The target was cytochrome c from Cytophagaceae, a member of a family of small electron-carrying proteins.

Target sequence: MKTISKFIMTVALGVAAFGFEAKAEDFPADIKPLMQKYTCFACHKVDARLVGPAYKDVAKKKYSVDKIVALIAKPQPSNWPGYPPMAPMTNVPKEDAVKLAKYIISLK

The site comprised the helical residues F41, A42 and C43, together with loop residues between T39 and V51 and between G82 and N91. The binder was a 123-residue nanobody, numbered sequentially rather than by an antibody scheme.

Starting design: QVQLQESGGGLVQPGGSLRLSCAASGDFSSSDIVGWYRQAPGHQRELVAVKPDERYIPYTESVKGRFTISRDNARKMVYLQMNSLKPEDTAVYYCNALRLLPGSSRSDAIDYWGQGTQVTVSS

Modelled complex:
């Protein structure tokens, strides 16, 4: 009997991903480490509000990449009435901020 | 309804420590998202720390390593431990609780704010 049980741990890991991951969105592989590193998903989801707006709602603003990069470093809370202010993310290098911004504007 | 009351502010020398407390009353829930914000004169209110869950606790960069947010759900308390205080930390500090609304949690929430407590770090 070829034991699929050699990969039982993979099945368990797959099962653990579904209910637990309301806070760990399915980000692209090149984006997920950045979202984790800078704790973005602690306050944001892709398609629903958390502390901050959904990233799809940010995408609807039709900001340029450069505008989102600037807003990551210096947020403007007046853009989002009814949300608490976001902290300036001055620890995000421009290279990473550009990757995040390109991902955000690609959302529909 | 939730009511929040901050305490523990005061005057402190640079390098000193303060512990802010926020007492919640009413139907405060362990699922409410708690945070601390501050506002200096002539500035907009800014995030200090927010605690969406136990794993990831965002802090504004200027306070990382110096400030710690915590909560005690049994006592309905939220705390901010502030160490290595600097004159730049002088502000009114506000406790916040954010409730995501059932049936509309995708877009709607209620913010509850305390009245604030003054922290002054002498120069």
């Amino acid at each position: 009997m070829k034991t699929i049980s050699k990969f039982i741990m993979t099945v368990a890991l797959g099962v653990a991903a579904f209910g637990f991951e309301a806070k760990a969105e399915d980000f692209p592989a090149d984006i997920k480490p950045l979202m984790q590193k800078y704790t973005c998903f602690a306050c944001h989801k892709v398609d629903a509000r958390l502390v901050g707006p959904a990233y799809k709602d940010v995408a609807k603003k039709k900001y340029s990449v450069d505008k989102i990069v600037a807003l990551i470093a210096k947020p403007q809370p007046s853009n989002w009435p009814g949300y608490p202010p976001m902290a300036p993310m001055t620890n995000v290098p421009k290279e990473d901020a550009v990757k995040l911004a390109k991902y955000i504007i690609s959302l529909k | 309804q939730v009511q929040l009351q901050e305490s523990g502010g005061g005057l402190v020398q640079p390098g000193g420590s303060l512990r802010l407390s926020c007492a919640a009353s009413g139907d405060f829930s362990s699922s409410d998202i708690v945070g601390w914000y501050r506002q200096a004169p002539g500035h907009q209110r800014e995030l200090v720390a927010v605690k969406p869950d136990e794993r990831y606790i965002p802090y504004t960069e200027s306070v990382k390593g110096r400030f710690t947010i915590s909560r005690d759900n049994a006592r309905k308390m939220v705390y901010l431990q502030m160490n290595s205080l600097k004159p730049e930390d002088t502000a009114v500090y506000y406790c916040n609780a954010l409730r995501l609304l059932p049936g509309s949690s995708r877009s709607d929430a209620i913010d509850y704010w305390g009245q604030g407590t003054q922290v002054t770090v002498s120069s």

Every structure and every change in binding was computed, not measured. Swaps always refer to binder residues.

## Mutant 1

Applied to the starting design, P52K and D53F in CDR2, with L100K and D111T in CDR3, were predicted to disfavor binding. Neither design had a reliable pose, so contacts could not explain the loss, and the swaps were dropped.

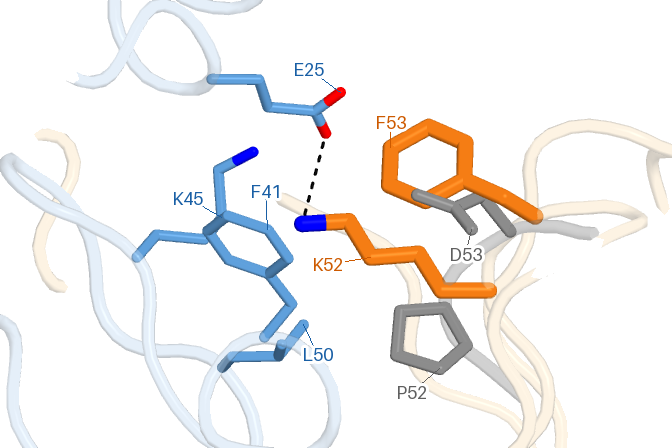
P52K and D53F near target F41, K45 and L50, with old side chains gray, new ones orange and target residues blue. Throughout, dashed lines are the polar contacts of just the one model drawn; the description keeps to bonds found in a majority of the models.

## Mutant 2

With A109H in CDR3, the binder was expected to bind worse than the start. Its placement remained uncertain, leaving the cause unknown, and alanine stayed.

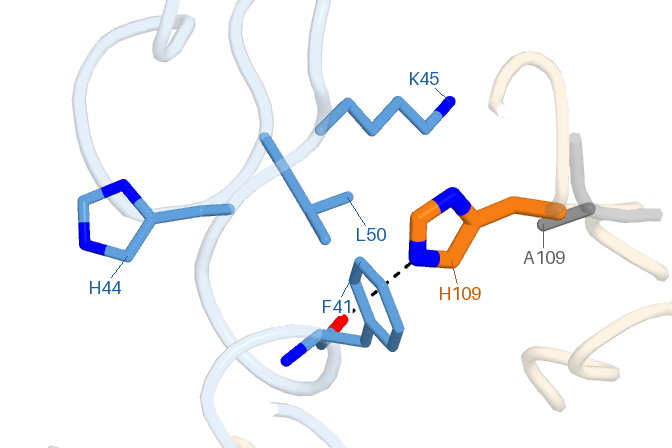
A109H with target F41, H44, K45 and L50.

## Mutant 3

The predicted effect of L98V, S105G, R106L and D108Q, all in CDR3, was a reduction in binding. Again there was no dependable model to interpret, and the starting design was retained.

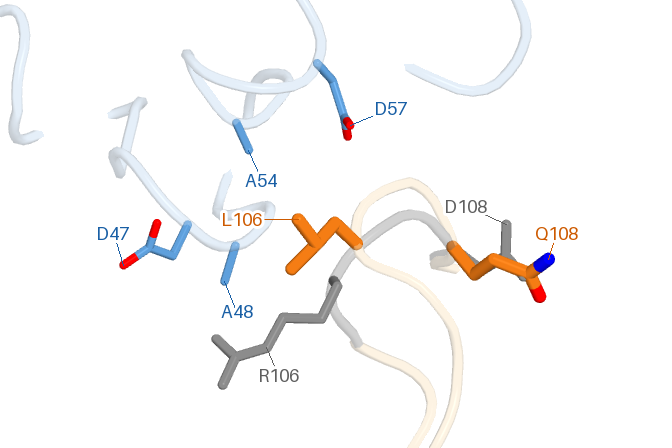
R106L and D108Q with target D47, A48, A54 and D57.

## Mutant 4

With P58F in CDR2, the modelled binder held the target far more firmly. A credible pose emerged, with F58 resting against target T39, A87 and M89. The large nonpolar ring probably anchored the binder by covering a patch that proline could not. This became the best design so far.

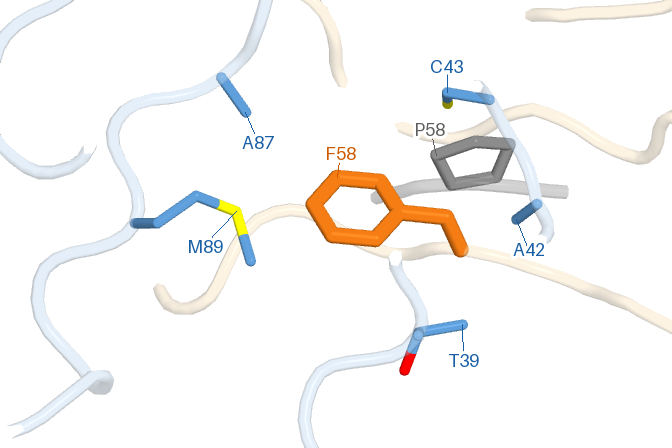
P58F with target T39, A42, C43, A87 and M89.

## Mutant 5

I57Q in CDR2, with P102Q and A109E in CDR3, made predicted binding much worse. Previously, I57 had grazed target T39, P102 had lacked a steady partner, and A109 had packed against target R49. Glutamate might seem suited to that arginine, but the pose became unreliable, and the set was discarded.

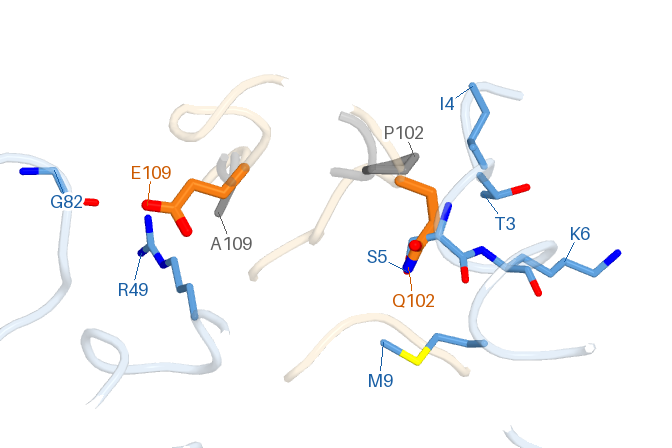
A109E and P102Q with target residues including R49 and G82.

## Mutant 6

V50Y, F58Y and L100W brought a large predicted loss of affinity. V50 had lightly touched target C43 and V51, F58 had covered its patch, and L100 had lain against target L50. All three side chains grew, so crowding may explain why no clear pose survived. None was kept.

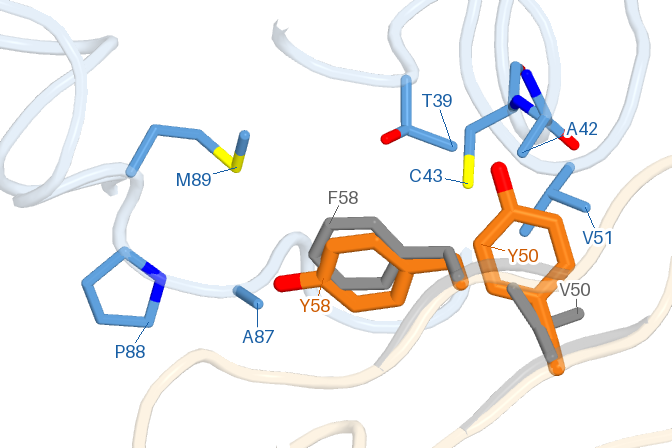
F58Y and V50Y with target T39, C43, V51, A87 and M89.

## Mutant 7

On its own, L100Q was computed to disfavor binding. Glutamine exchanged leucine's packing on target L50 for a hydrogen bond to the target's R49 backbone. Binder Y56 also lost its packing on target F41, and binder S107 its backbone hydrogen bond to R49. The new bond apparently did not repay these losses in this background, so leucine stayed.

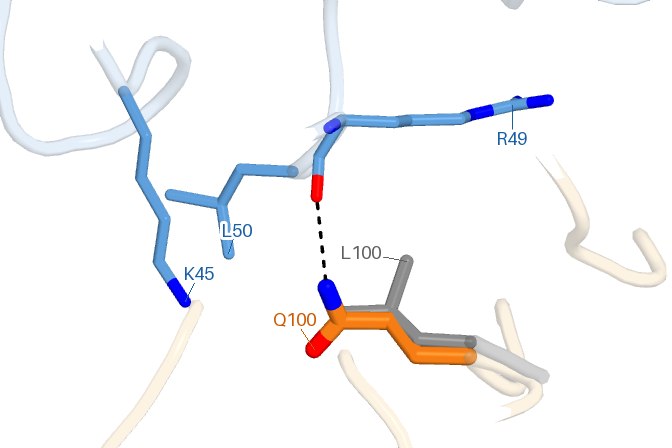
L100Q with target K45, R49 and L50.

## Mutant 8

With L98F, the binder was expected to bind far worse. L98 had only brushed target R49, L50 and V51, yet enlarging it left no trustworthy pose. A light contact evidently need not mean room for a rigid ring. The swap was dropped.

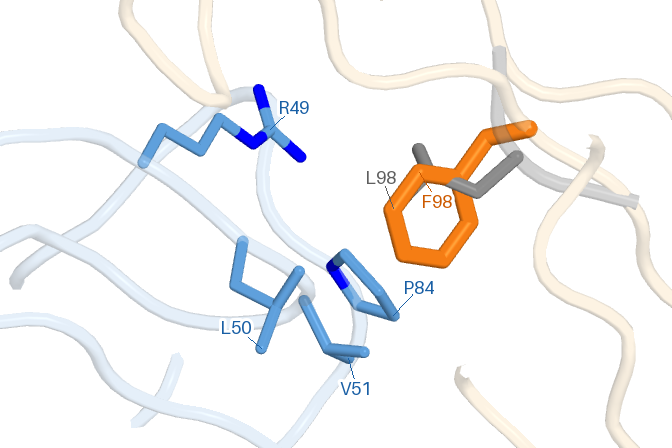
L98F with target R49, L50, V51 and P84.

## Mutant 9

The predicted effect of Y56P, I57L, F58Y and R106K was a steep reduction in binding. Y58 kept phenylalanine's contacts, and L57 remained peripheral. However, P56 gave up tyrosine's packing on target F41 and A42, while K106 lost arginine's hydrogen bond to the target's D47 backbone and its packing on A48. Binder R55 also approached the similarly charged target K45. Any of these changes could have contributed, and the mutant was set aside.

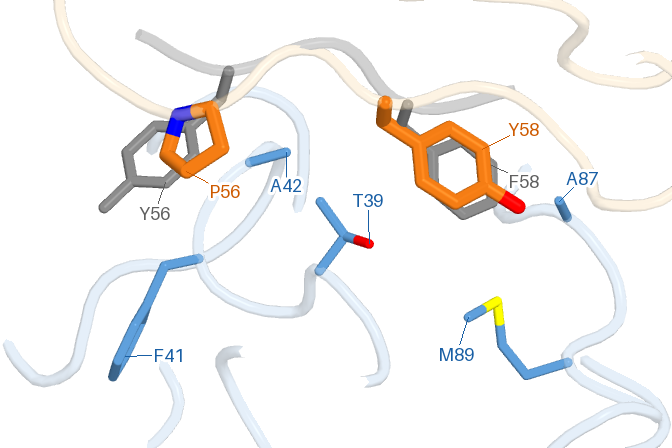
F58Y and Y56P with target T39, F41, A42, A87 and M89.

## Mutant 10

With P52R, P102G and D111L, the modelled binder held the target more firmly. P52 had packed only on target A42, whereas R52 also reached L50 and hydrogen-bonded to the F41 backbone, despite lying near the positive K45. D111 had skimmed target G82 and P84, but L111 packed on P84, whose nonpolar ring plausibly suited leucine better.

Position 102 still had no steady contact. Elsewhere, binder V50 settled against target C43, and binder W113 against P84. All three swaps entered the best design so far, their individual shares unresolved.

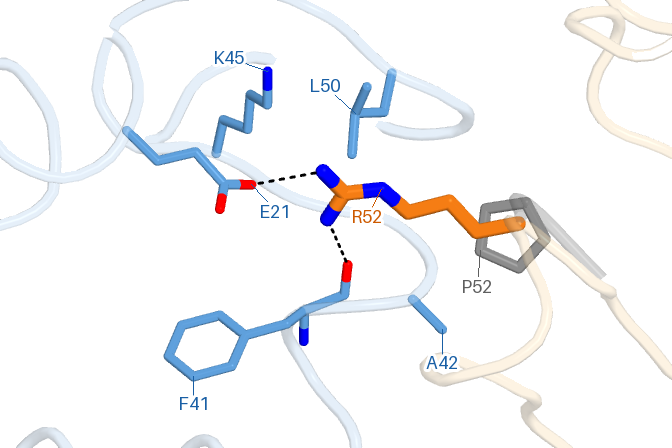
P52R with target F41, A42, K45 and L50.

## Mutant 11

V50F, F58Y and S107R made predicted binding much worse. V50 had packed on target C43, F58 on T39, A87 and M89, and the S107 backbone had bonded to target R49. The mutant could not be placed reliably and was dropped. As in mutant 6, a ring at position 50 may have been too large, although F58Y accompanied it both times.

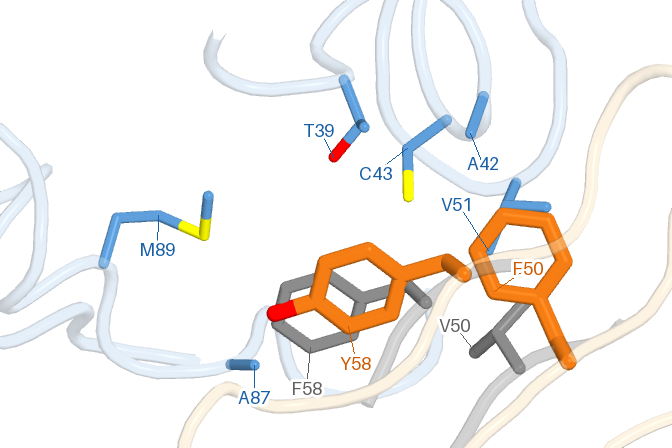
F58Y and V50F with target T39, C43, V51, A87 and M89.

## Mutant 12

L100G led to a predicted loss of affinity. Removing the side chain removed its packing on target R49 and L50, and new contact between binder L98 and target V51 apparently did not compensate. Leucine was retained.

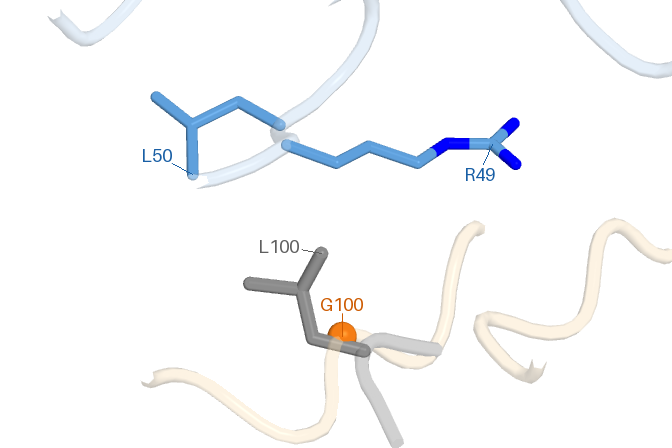
L100G with target R49 and L50.

## Mutant 13

Together, R52P, S104T and L111D were computed to disfavor binding strongly. P52 kept only the contact with target A42, D111 no longer packed on target P84, and binder V50 and W113 lost their packing too. T104 merely brushed target D47. This rejected mutant reversed two swaps from mutant 10 while keeping G102, suggesting that R52, L111 or both had driven that gain.

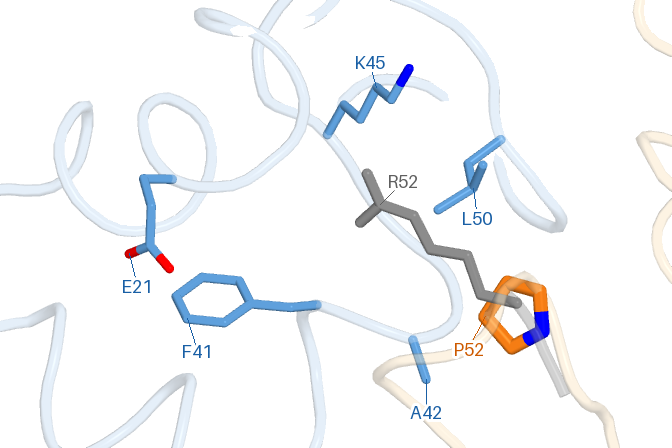
R52P with target F41, A42, K45 and L50.

## Mutant 14

With V50I, F58V, L100H and A109V, the binder was expected to bind far worse. I50 shifted from target C43 to V51, H100 packed on target L50 and bonded to its backbone, and V109 stayed against target R49. The small V58 lost A87 and M89, only grazing T39 and A42. That lost coverage was a likely, though unisolated, cause, and the set was discarded.

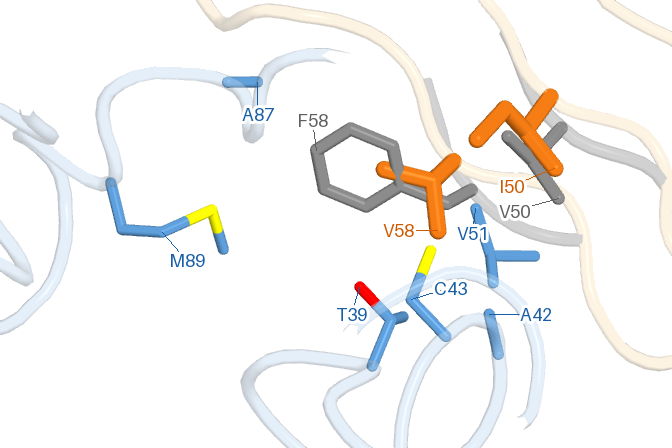
F58V and V50I with target T39, C43, V51, A87 and M89.

## Mutant 15

The predicted effect of I33V, D53S, L100Q and I110V was an improvement in binding. In CDR1, V33 preserved isoleucine's packing on target L50 and V51, while positions 53 and 110 had no lasting contacts before or after.

Q100 bonded to the target's R49 backbone, as in mutant 7, but now also hydrogen-bonded to K45 and kept the packing on L50. Its value thus seemed to depend on its surroundings, although the accompanying swaps may have contributed. All four joined the best design so far.

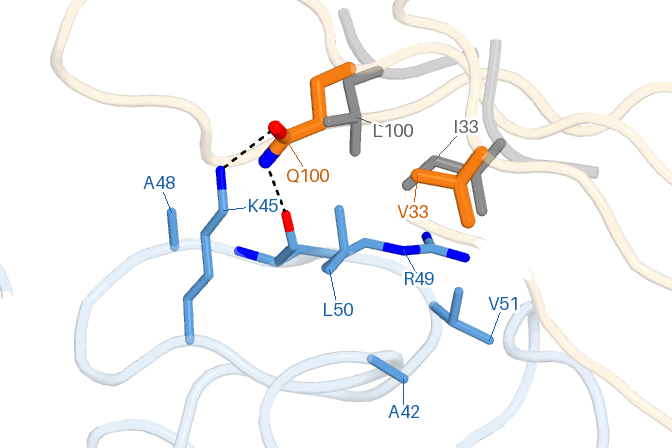
L100Q and I33V with target K45, R49, L50 and V51.

## Mutant 16

With R52L, Y56S, S105L and S107G, the modelled binder held the target far less firmly. L52 still packed on target A42 and L50 but lost the hydrogen bond to F41, and S56 lost tyrosine's packing on F41 and A42. Positions 105 and 107 remained marginal, while binder V33 slipped off target L50. Losing the hold on F41 plausibly outweighed relief from the like charge near K45, and the swaps were dropped.

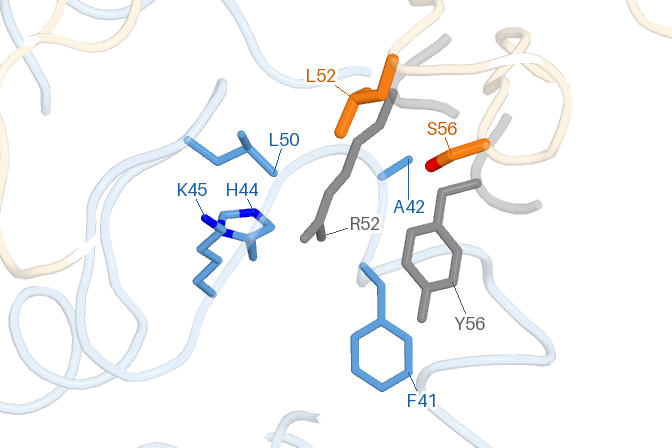
R52L and Y56S with target F41, A42, K45 and L50.

## What the target favored

The best design overall was mutant 15, carrying I33V, P52R, D53S, P58F, L100Q, P102G, I110V and D111L. It had a confidently modelled interface and was predicted to bind far better than the start.

Final design: QVQLQESGGGLVQPGGSLRLSCAASGDFSSSDVVGWYRQAPGHQRELVAVKRSERYIFYTESVKGRFTISRDNARKMVYLQMNSLKPEDTAVYYCNALRQLGGSSRSDAVLYWGQGTQVTVSS

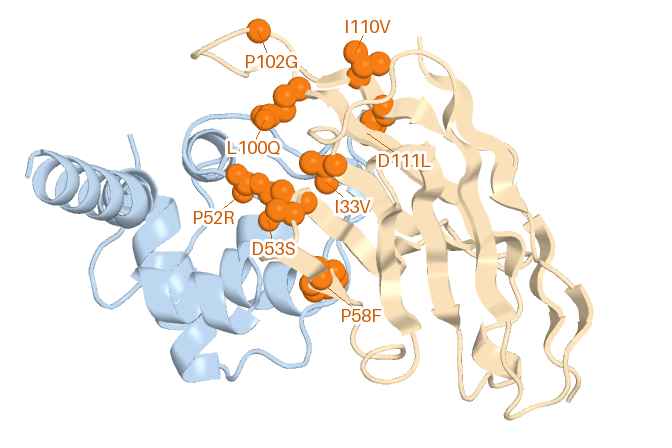
The whole final complex, with the target pale blue, the binder pale orange and side chains differing from the start as orange spheres.

The predictions favored a largely nonpolar interface supported by hydrogen bonds. The clearest preference was phenylalanine at binder position 58, against target A87 and M89. Aromatic Y56 and the long, hydrogen-bonding R52 engaged target F41 and A42. Aliphatic V33 and L98 covered target L50, compact V50 met C43, and small A109 lay against R49. L111 joined framework Y37 and W113 around target P84.

Position 100 favored a side chain that packed on target L50, with glutamine appearing useful when it also reached K45. Binder R106 added a backbone hydrogen bond to target R49, and framework E61 bonded to target N91.

The predictions argued against phenylalanine at 98 and glycine at 100. With less certainty, because the swaps came in groups, they also disfavored rings at 50, tyrosine or valine at 58, small residues at 56, aspartate at 111 and giving up arginine at 52.